Shaping a minibinder against a bacterial hydratase

A lysine interrupts an oily stretch of helix in 2-vinyl bacteriochlorophyllide hydratase from Rhodobacter capsulatus, and the very tip of a 70-residue minibinder is modelled reaching it. This hydratase is the target here. All the structures and outcomes that follow are computed, so every change in binding is a prediction and none is a measurement.

The target: MPNSPQNPSRKALYTEEERARRDATPWTLVQAILAPLQFLAFGVSLVLVVRFLFTGEGYEAATISILIKTLLLYTIMVTGAIWEKVVFGQYLFAPAFFWEDVFSFGVIALHTAYLWALFTGQPDNMQMFIALAAYATYVINAGQFLWKLRQARLQAASEDAGTLVMERGTR

The starting binder: QPKRPLPPHGEPAIVIAATLYVLIDGAQEGDAPPPDESFDDWAERIVDRAENDDDFADDAYAFARHIARQ

In silico complex, binder last:
């Protein structure tokens, strides 16, 4: 029973009911599968975009990779909204992920700008710099979220250490 | 530390999400498969950890969600 008395003064990402829904719904498996696919699509496309920008070769491969990444992103936003409704009761901007969703719309805007540049015949380098900007944002947003998760872990570890010290001190 | 048993579809979900999280974050020392560990042994360690550490499971799924949406 050591965990129940403090109640999370730390900001938990899920309530117990939300965890139960997350673990019960097959939409969690869908999201879990889509994540590595998106990361792989990002990694492959980044290499192809950088190769094109440095060598002038592989415009079509880079373009196809960005289109795949973009279609996957739109698919993920739709299926992820369904998942968020099932788990949190709302389609977007659940309190645990509010700023992450804000940042994701920035990424959507950049992918959409890429499509605009492609379909209006803008210069090839401009197209690829928009894609590169989207991918830089990918890295920044992922890094910021890892930092956020790390801070939550460090806070939890600090609270646990304080509890152990208090238990020793009372004896 | 209450155990949280996973439904059958939850085991592949957490294995996938947590593997992605551990590999990218690099903060889960000892969670990466050693050279002689099979994927099955890795998966069992991940499921066991997720069933006994809610914060780990929470973080793994939250990271998978975020990475997917970029």
């Amino acid at each position: 029973m050591p965990n129940s008395p403090q109640n999370p003064s730390r900001k938990a990402l899920y309530t117990e009911e939300e965890r139960a829904r997350r673990d019960a719904t097959p939409w969690t498996l869908v999201q879990a599968i889509l994540a590595p696919l998106q990361f792989l699509a990002f990694g492959v496309s980044l290499v192809l975009v950088v190769r094109f920008l440095f060598t002038g070769e592989g415009y079509e491969a880079a373009t196809i990779s960005i289109l795949i990444k973009t279609l996957l992103l739109y698919t993920i936003m739709v299926t992820g909204a369904i998942w968020e409704k099932v788990v949190f009761g709302q389609y977007l901007f659940a309190p645990a992920f509010f700023w992450e969703d804000v940042f994701s719309f920035g990424v959507i805007a950049l992918h959409t700008a890429y499509l605009w540049a492609l379909f209006t015949g803008q210069p090839d380098n401009m197209q690829m710099f928009i894609a590169l900007a989207a991918y830089a944002t990918y890295v920044i947003n992922a890094g910021q979220f890892l930092w956020k998760l790390r801070q939550a872990r460090l806070q939890a570890a600090s609270e646990d250490a304080g509890t152990l010290v208090m238990e020793r001190g009372t004896r | 530390q209450p155990k949280r048993p996973l439904p059958p579809h939850g085991e592949p979900a957490i294995v996938i999400a947590a593997t992605l999280y551990v590999l990218i974050d690099g903060a889960q020392e000892g969670d990466a498969p050693p050279p002689d560990e099979s994927f099955d042994d890795w998966a069992e360690r991940i499921v066991d950890r997720a069933e006994n550490d809610d914060d780990f499971a929470d973080d793994a799924y939250a990271f998978a969600r975020h990475i997917a949406r970029q």

The binder's first helix lies along target residues L29, A32, P36 and F39. Its third helix runs from the target's R19 and R22, past the acidic E84 and D101, toward Y138, N141 and that lysine, K69. Each trial applies script-chosen mutations to the current lead, meaning the best design so far, and is judged against it. Mutated positions always belong to the binder.

Trial 1, D58M/Y61K/Q70S, is predicted to be strongly deleterious. In the starting binder, D58 forms salt bridges with target R19 and R22, Y61 rests against target R22 and T28, and Q70 hydrogen bonds to target S104 and N141. The mutant cannot be placed reliably, so its contacts are unknown. Removing an acid and adding a lysine beside those arginines is one plausible cost.

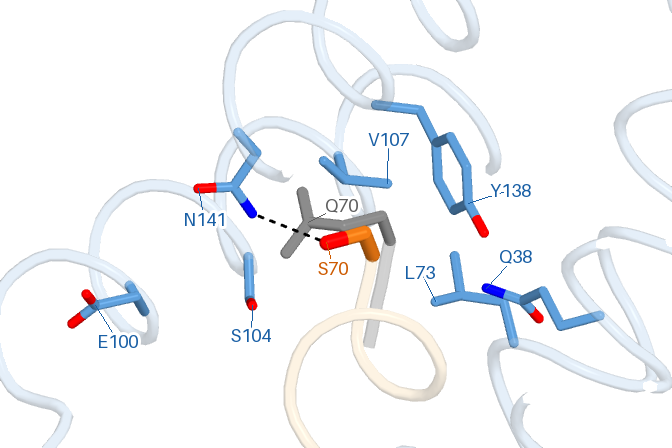
Q70S near target S104, Y138 and N141, with the old side chain in gray, the new one in orange and target residues in blue. Throughout, dashed lines are the polar contacts of just the one model drawn; the text follows the consensus of the predictions, so the two can differ.

Trial 2 makes A13Y/F63E/R69K/Q70I, and the predicted effect is severely deleterious. Originally, A13 sits against target T28 and L29, F63 touches target L146, and R69 pairs with target E84 and D101. No trustworthy arrangement emerges for the mutant. Crowding at position 13, a charge beside a leucine and the loss of Q70's polar side chain are all possible causes.

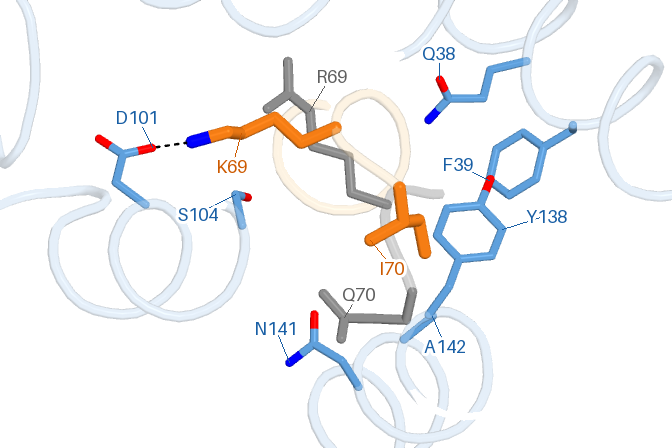
Q70I and R69K near target D101, S104 and N141, with the old binder overlaid on the new pose.

In trial 3, L20W/Q28D/A57D/D59F is also predicted to be strongly deleterious. Beforehand, L20 lies against target A35 and P36, D59 meets target L149, and the other two positions only graze target arginines. Tryptophan may be too large for the leucine's place, but the modelled complex is too uncertain to show what happens.

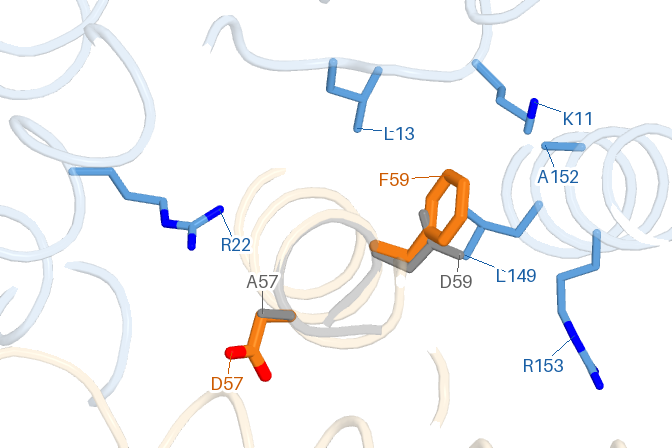
D59F and A57D with target R22, L149 and R153.

Trial 4 brings R4Q/D25Y/I67Q/A68M, a set predicted to be deleterious. Position 4 loses its salt bridge to target E16, and position 25 loses those to target R150 and R153. The binder's Q67 no longer reaches target F39, while M68 extends to target Q31 and L34. Lost charge pairs, lost hydrophobic contact and added bulk could each contribute.

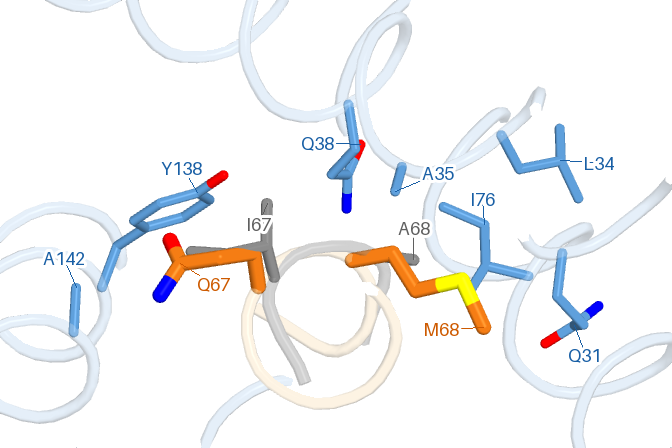
A68M and I67Q among target Q31, L34, A35 and Y138.

For trial 5, I16F/I67H/Q70N, the prediction is neutral. F16 covers the same target residues as the isoleucine, A32, I33 and P36. H67 gives up target F39 but touches A35 and hydrogen bonds to Y138. N70 preserves the hydrogen bonds to target S104 and N141, suggesting that a shorter amide can do glutamine's job. A tie does not displace the current lead.

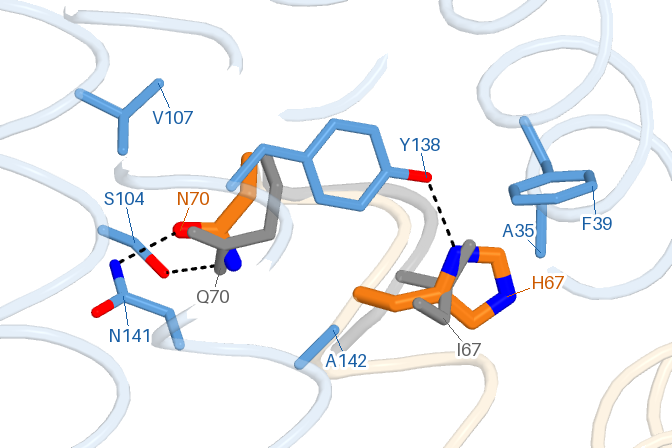
Q70N and I67H with target A35, S104, Y138 and N141.

Trial 6, A27Y/Y61Q/R69V, is likewise predicted to be neutral. Y27 finds no lasting partner, and Q61 keeps target R22 while letting go of T28. V69 gives up the arginine's salt bridges to target E84 and D101, leans on target I76 and retains its backbone hydrogen bond to target S104. Those salt bridges appear dispensable, at least in this combination.

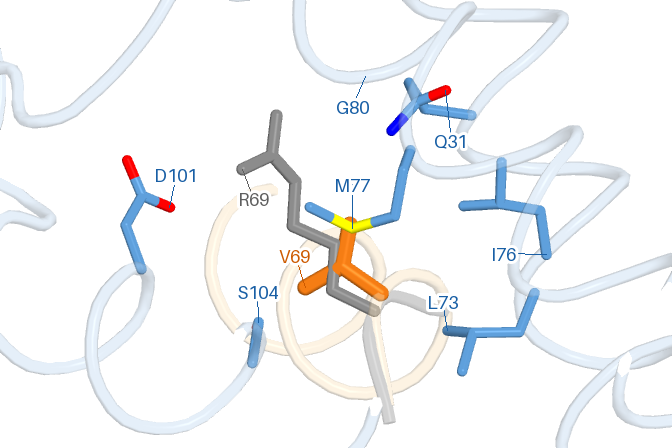
R69V beside target I76, M77, D101 and S104.

Trial 7 is the single mutation A68L, which is predicted to be deleterious. The alanine nestles against target A35 and I76, with its backbone bonded to target Q38. Leucine keeps all this and adds target Q31 and L34, yet elsewhere the binder's I16, Y21 and D59 lose hydrophobic contacts. The larger side chain probably shifts how the binder sits.

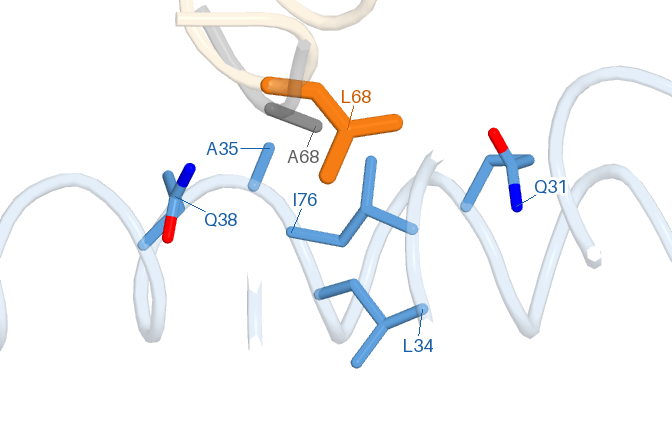
A68L surrounded by target Q31, L34, A35, Q38 and I76.

A deleterious effect is also predicted for A62F in trial 8. The alanine touches target F97 and F145, and the new ring additionally reaches target N3, P5, L13 and E100. Meanwhile the binder's H66 loses contact with E100, and its R69 loses the salt bridge to target E84. The ring seems to gain its contacts at its neighbours' expense.

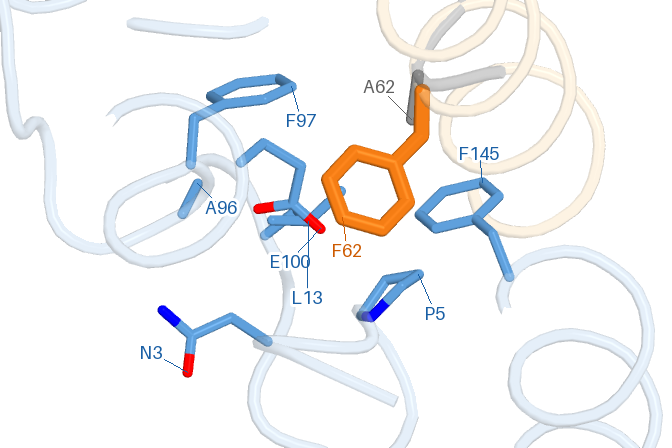
A62F with target N3, P5, L13, F97 and F145.

Trial 9 tests Q70L alone, and it is predicted to be deleterious. The backbone still bonds to target K69, and leucine lies against target Y138, N141 and A142. However, it cannot make the amide's hydrogen bonds to target S104 and N141. Together with the tolerated asparagine of trial 5, this suggests that the spot favors a polar group able to reach those partners.

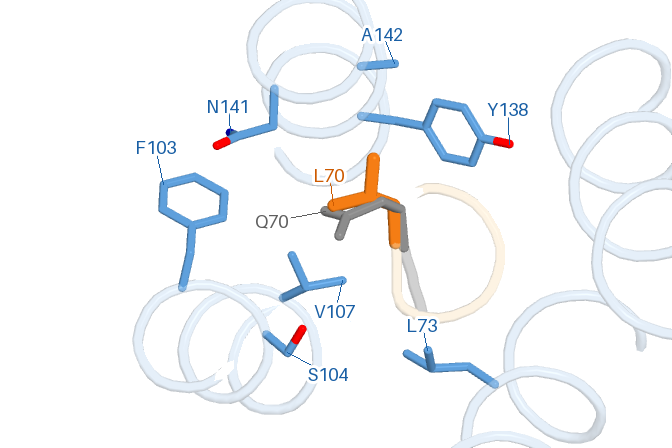
Q70L near target S104, Y138, N141 and A142.

In trial 10, R65Y is predicted to be neutral. The arginine lies against target W83 and F97 and forms salt bridges with target E84 and D101. Tyrosine keeps both aromatic neighbours and offers E84 a hydrogen bond. A flat side chain with a polar tip apparently serves about as well as the charge. The starting design remains the current lead.

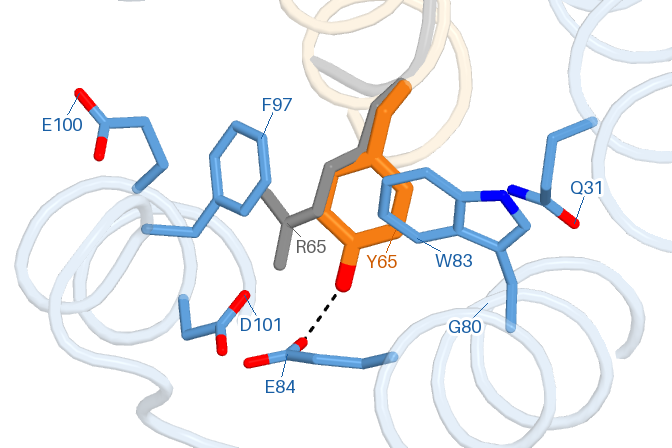
R65Y among target W83, E84, F97 and D101.

Trial 11 combines P12E/I24V/A27G and is predicted to be slightly beneficial. E12 only brushes target L29, where the proline made firmer contact. V24 keeps the isoleucine's contact with target F39, and G27, like the alanine, hardly meets the target. These contacts do not explain the small gain or single out its source. All three mutations enter the current lead.

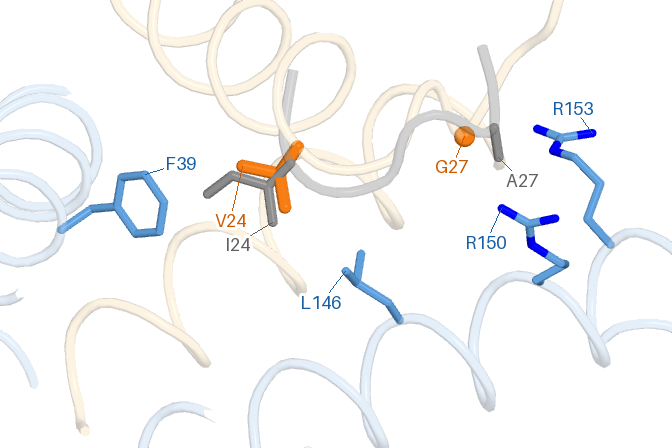
I24V and A27G with target F39, L146, R150 and R153.

For P7W/D58E/H66V in trial 12, the prediction is strongly deleterious. Where the proline skimmed the surface, W7 spreads over target A24, P26 and L29, and the binder's H9 loses its hold on A24 and P26. E58 keeps the salt bridge to target R19 but not R22. V66 stays against target F145 but loses the histidine's hydrogen bond to the backbone of target N141. Any of these losses could matter.

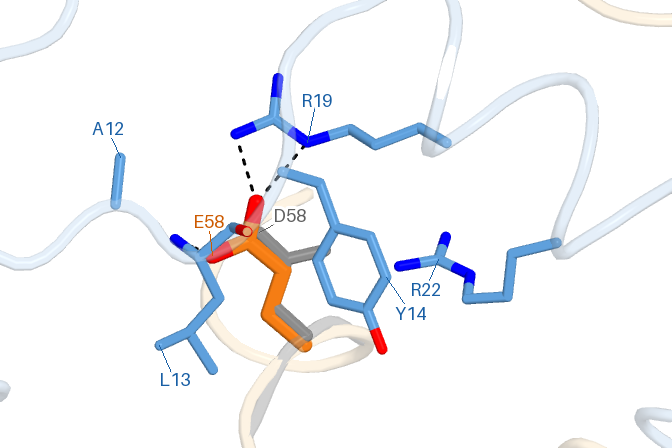
D58E beside target L13, Y14, R19 and R22.

Trial 13, H9D, is predicted to be neutral. The histidine touches target A24 and P26 and hydrogen bonds to the A24 backbone, whereas aspartate makes only glancing contact with target P26 and L29. Either the histidine contributes little, or new contacts elsewhere, such as the binder's Q28 with target R150, compensate. The current lead is unchanged.

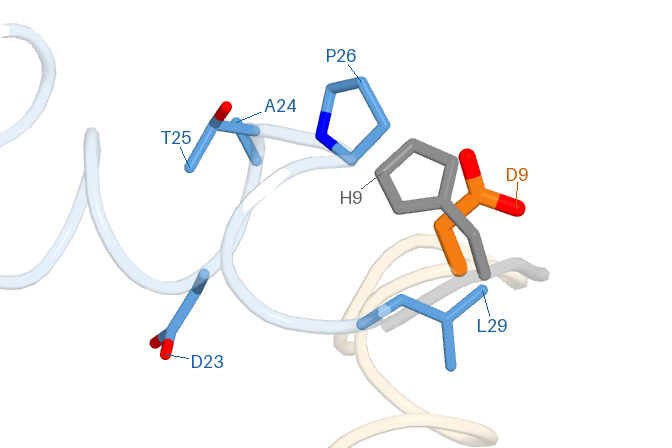
H9D near target A24, P26 and L29.

Trial 14 makes H9D/E11K/Q28L/P34D, with a mildly beneficial predicted effect. D9 trades the histidine's contacts for target L29. L28 grazes target R150 and R153, little more than the glutamine did, and positions 11 and 34 have no stable target partner before or after. Since H9D alone was neutral, the other mutations probably play a part, though the contacts do not show how. All four are carried forward.

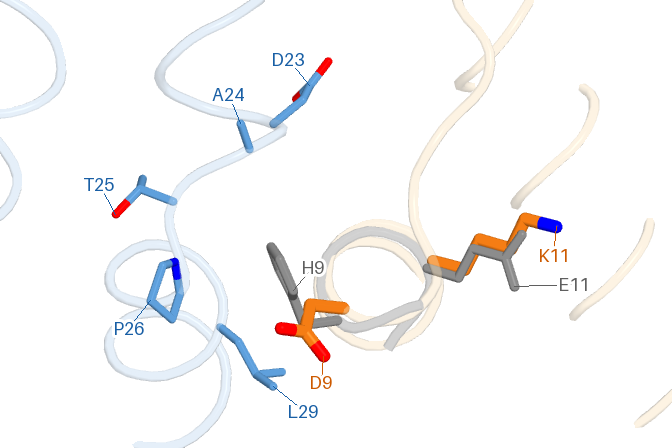
H9D and E11K with target A24, P26 and L29.

In trial 15, L28P/E29F/R69F is predicted to be deleterious. P28 settles against target R150, and F29 adds target L149 to the glutamate's contact with R153. F69 lies on target I76, M77 and G80 but forfeits the salt bridge to D101. Valine lost that bridge without penalty in trial 6, so the ring's bulk or the altered loop may matter more than the missing charge.

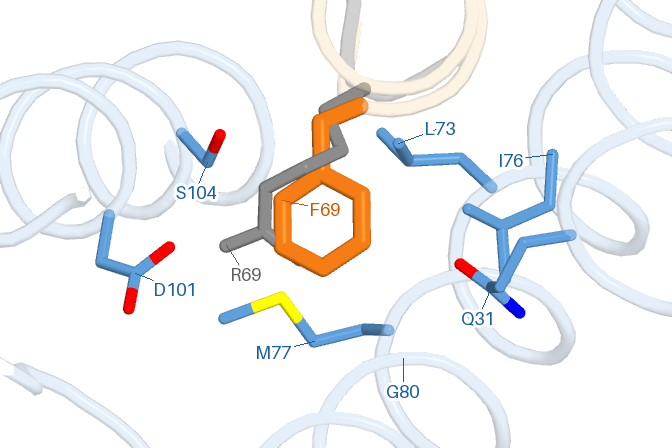
R69F among target I76, M77, G80 and D101.

Trial 16 introduces R65I alone, and the prediction is deleterious. Isoleucine keeps target W83 and F97 and adds Q31, but the arginine's salt bridges to target E84, E100 and D101 disappear. Tyrosine, tolerated in trial 10, was also uncharged but could hydrogen bond to E84. The likely lesson is that this acidic patch needs a polar partner.

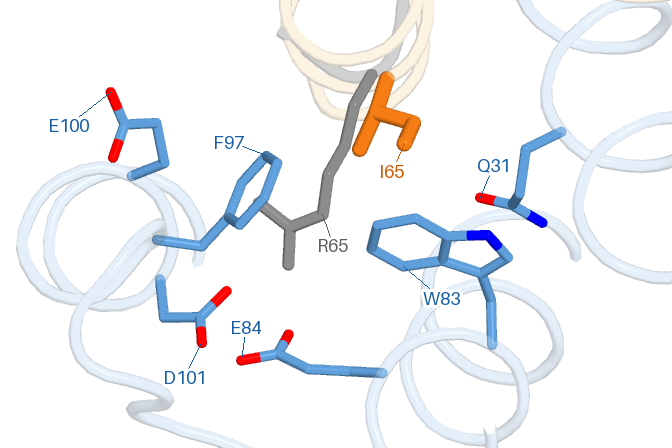
R65I with target W83, E84, F97, E100 and D101.

R4Y, in trial 17, is predicted to be neutral. The arginine pairs with target E16 but also sits near the like charge of target R19. Tyrosine removes both the attraction and the repulsion, and hydrogen bonds to target D23 and the R19 backbone. It looks like an even exchange, and the current lead keeps its arginine.

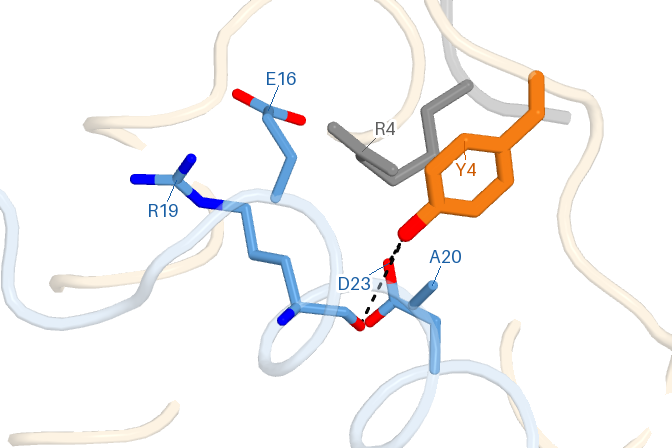
R4Y beside target E16, R19, A20 and D23.

Trial 18, E29P, is predicted to be beneficial. The glutamate touched target R153, while the proline has no lasting target contact. Other binder residues gain instead: D59 forms a salt bridge with R153, and L28 closes against target R150. Because proline restricts the backbone, it may hold the loop in a helpful shape while freeing R153 for another partner. E29P joins the current lead.

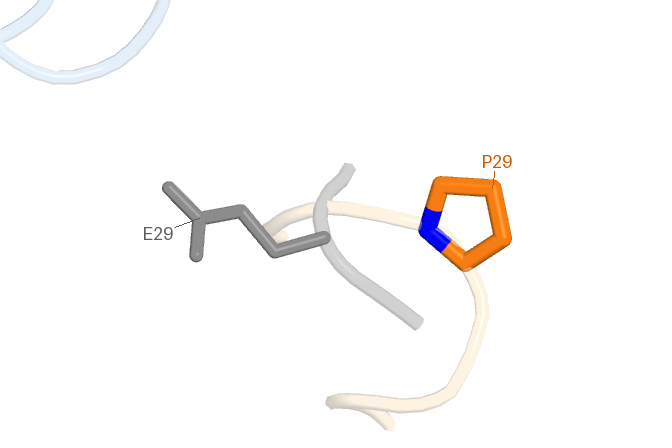
E29P, with the old binder overlaid on the new pose and no target residue near enough to draw.

Trial 19 combines A57W/R65Y/I67L/A68H and is predicted to be deleterious. W57 reaches target R22, D23 and T28, far more than the alanine did, while the binder's Y61 loses R22. Y65 replaces salt bridges with hydrogen bonds to target E84 and D101, and L67 keeps the isoleucine's contacts. H68 reaches target Q31 and L34 but loses the backbone bond to target Q38. Bulk at position 68 is a reasonable suspect given trial 7, although it is not isolated here.

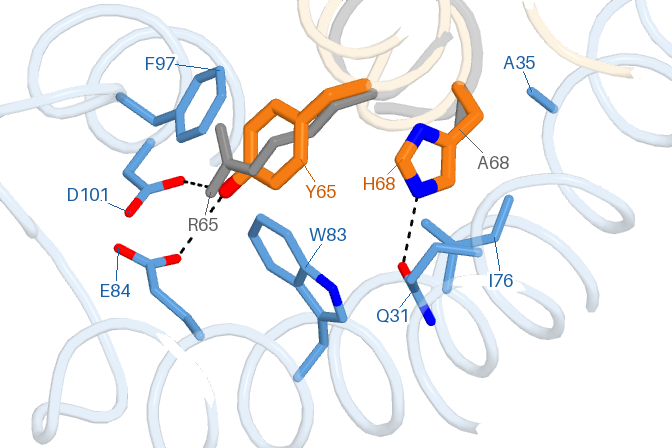
R65Y and A68H with target Q31, A35, W83, E84 and D101.

The best design overall is the one from trial 18, carrying H9D/E11K/P12E/I24V/A27G/Q28L/E29P/P34D. Together these mutations are predicted to be strongly beneficial relative to the start, and the interface is modelled with confidence.

The final binder: QPKRPLPPDGKEAIVIAATLYVLVDGGLPGDAPDPDESFDDWAERIVDRAENDDDFADDAYAFARHIARQ

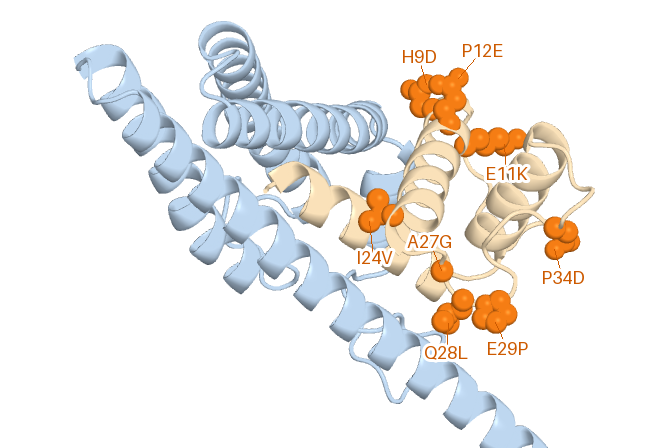
The whole final complex, with the target in pale blue, the binder in pale orange and side chains that differ from the start as orange spheres.

The predictions favor keeping the binder's third helix and tip, which carry much of the interface. Positions 62 and 68 do best as alanine among the residues tried. Position 65 suits arginine or tyrosine, able to lie against target F97 while bonding to the nearby acids, and position 70 suits an amide that reaches target N141. An aspartate at 58 facing target R19 and R22, and a histidine at 66 facing target N141, also look worth keeping, though both were changed only alongside other mutations. Position 69 seems less dependent on its charge.

On the first helix, the favored design sets hydrophobic residues at 16, 20 and 24 against the target's A32 to F39 stretch, with the binder's Y21 against target L146 and L149. The predicted gains come from this helix and the stretch after it, most clearly from proline at 29. The predictions argue against enlarging the snug alanines for the sake of extra contact, and against putting purely hydrophobic side chains at 65 or 70, where the target offers polar partners.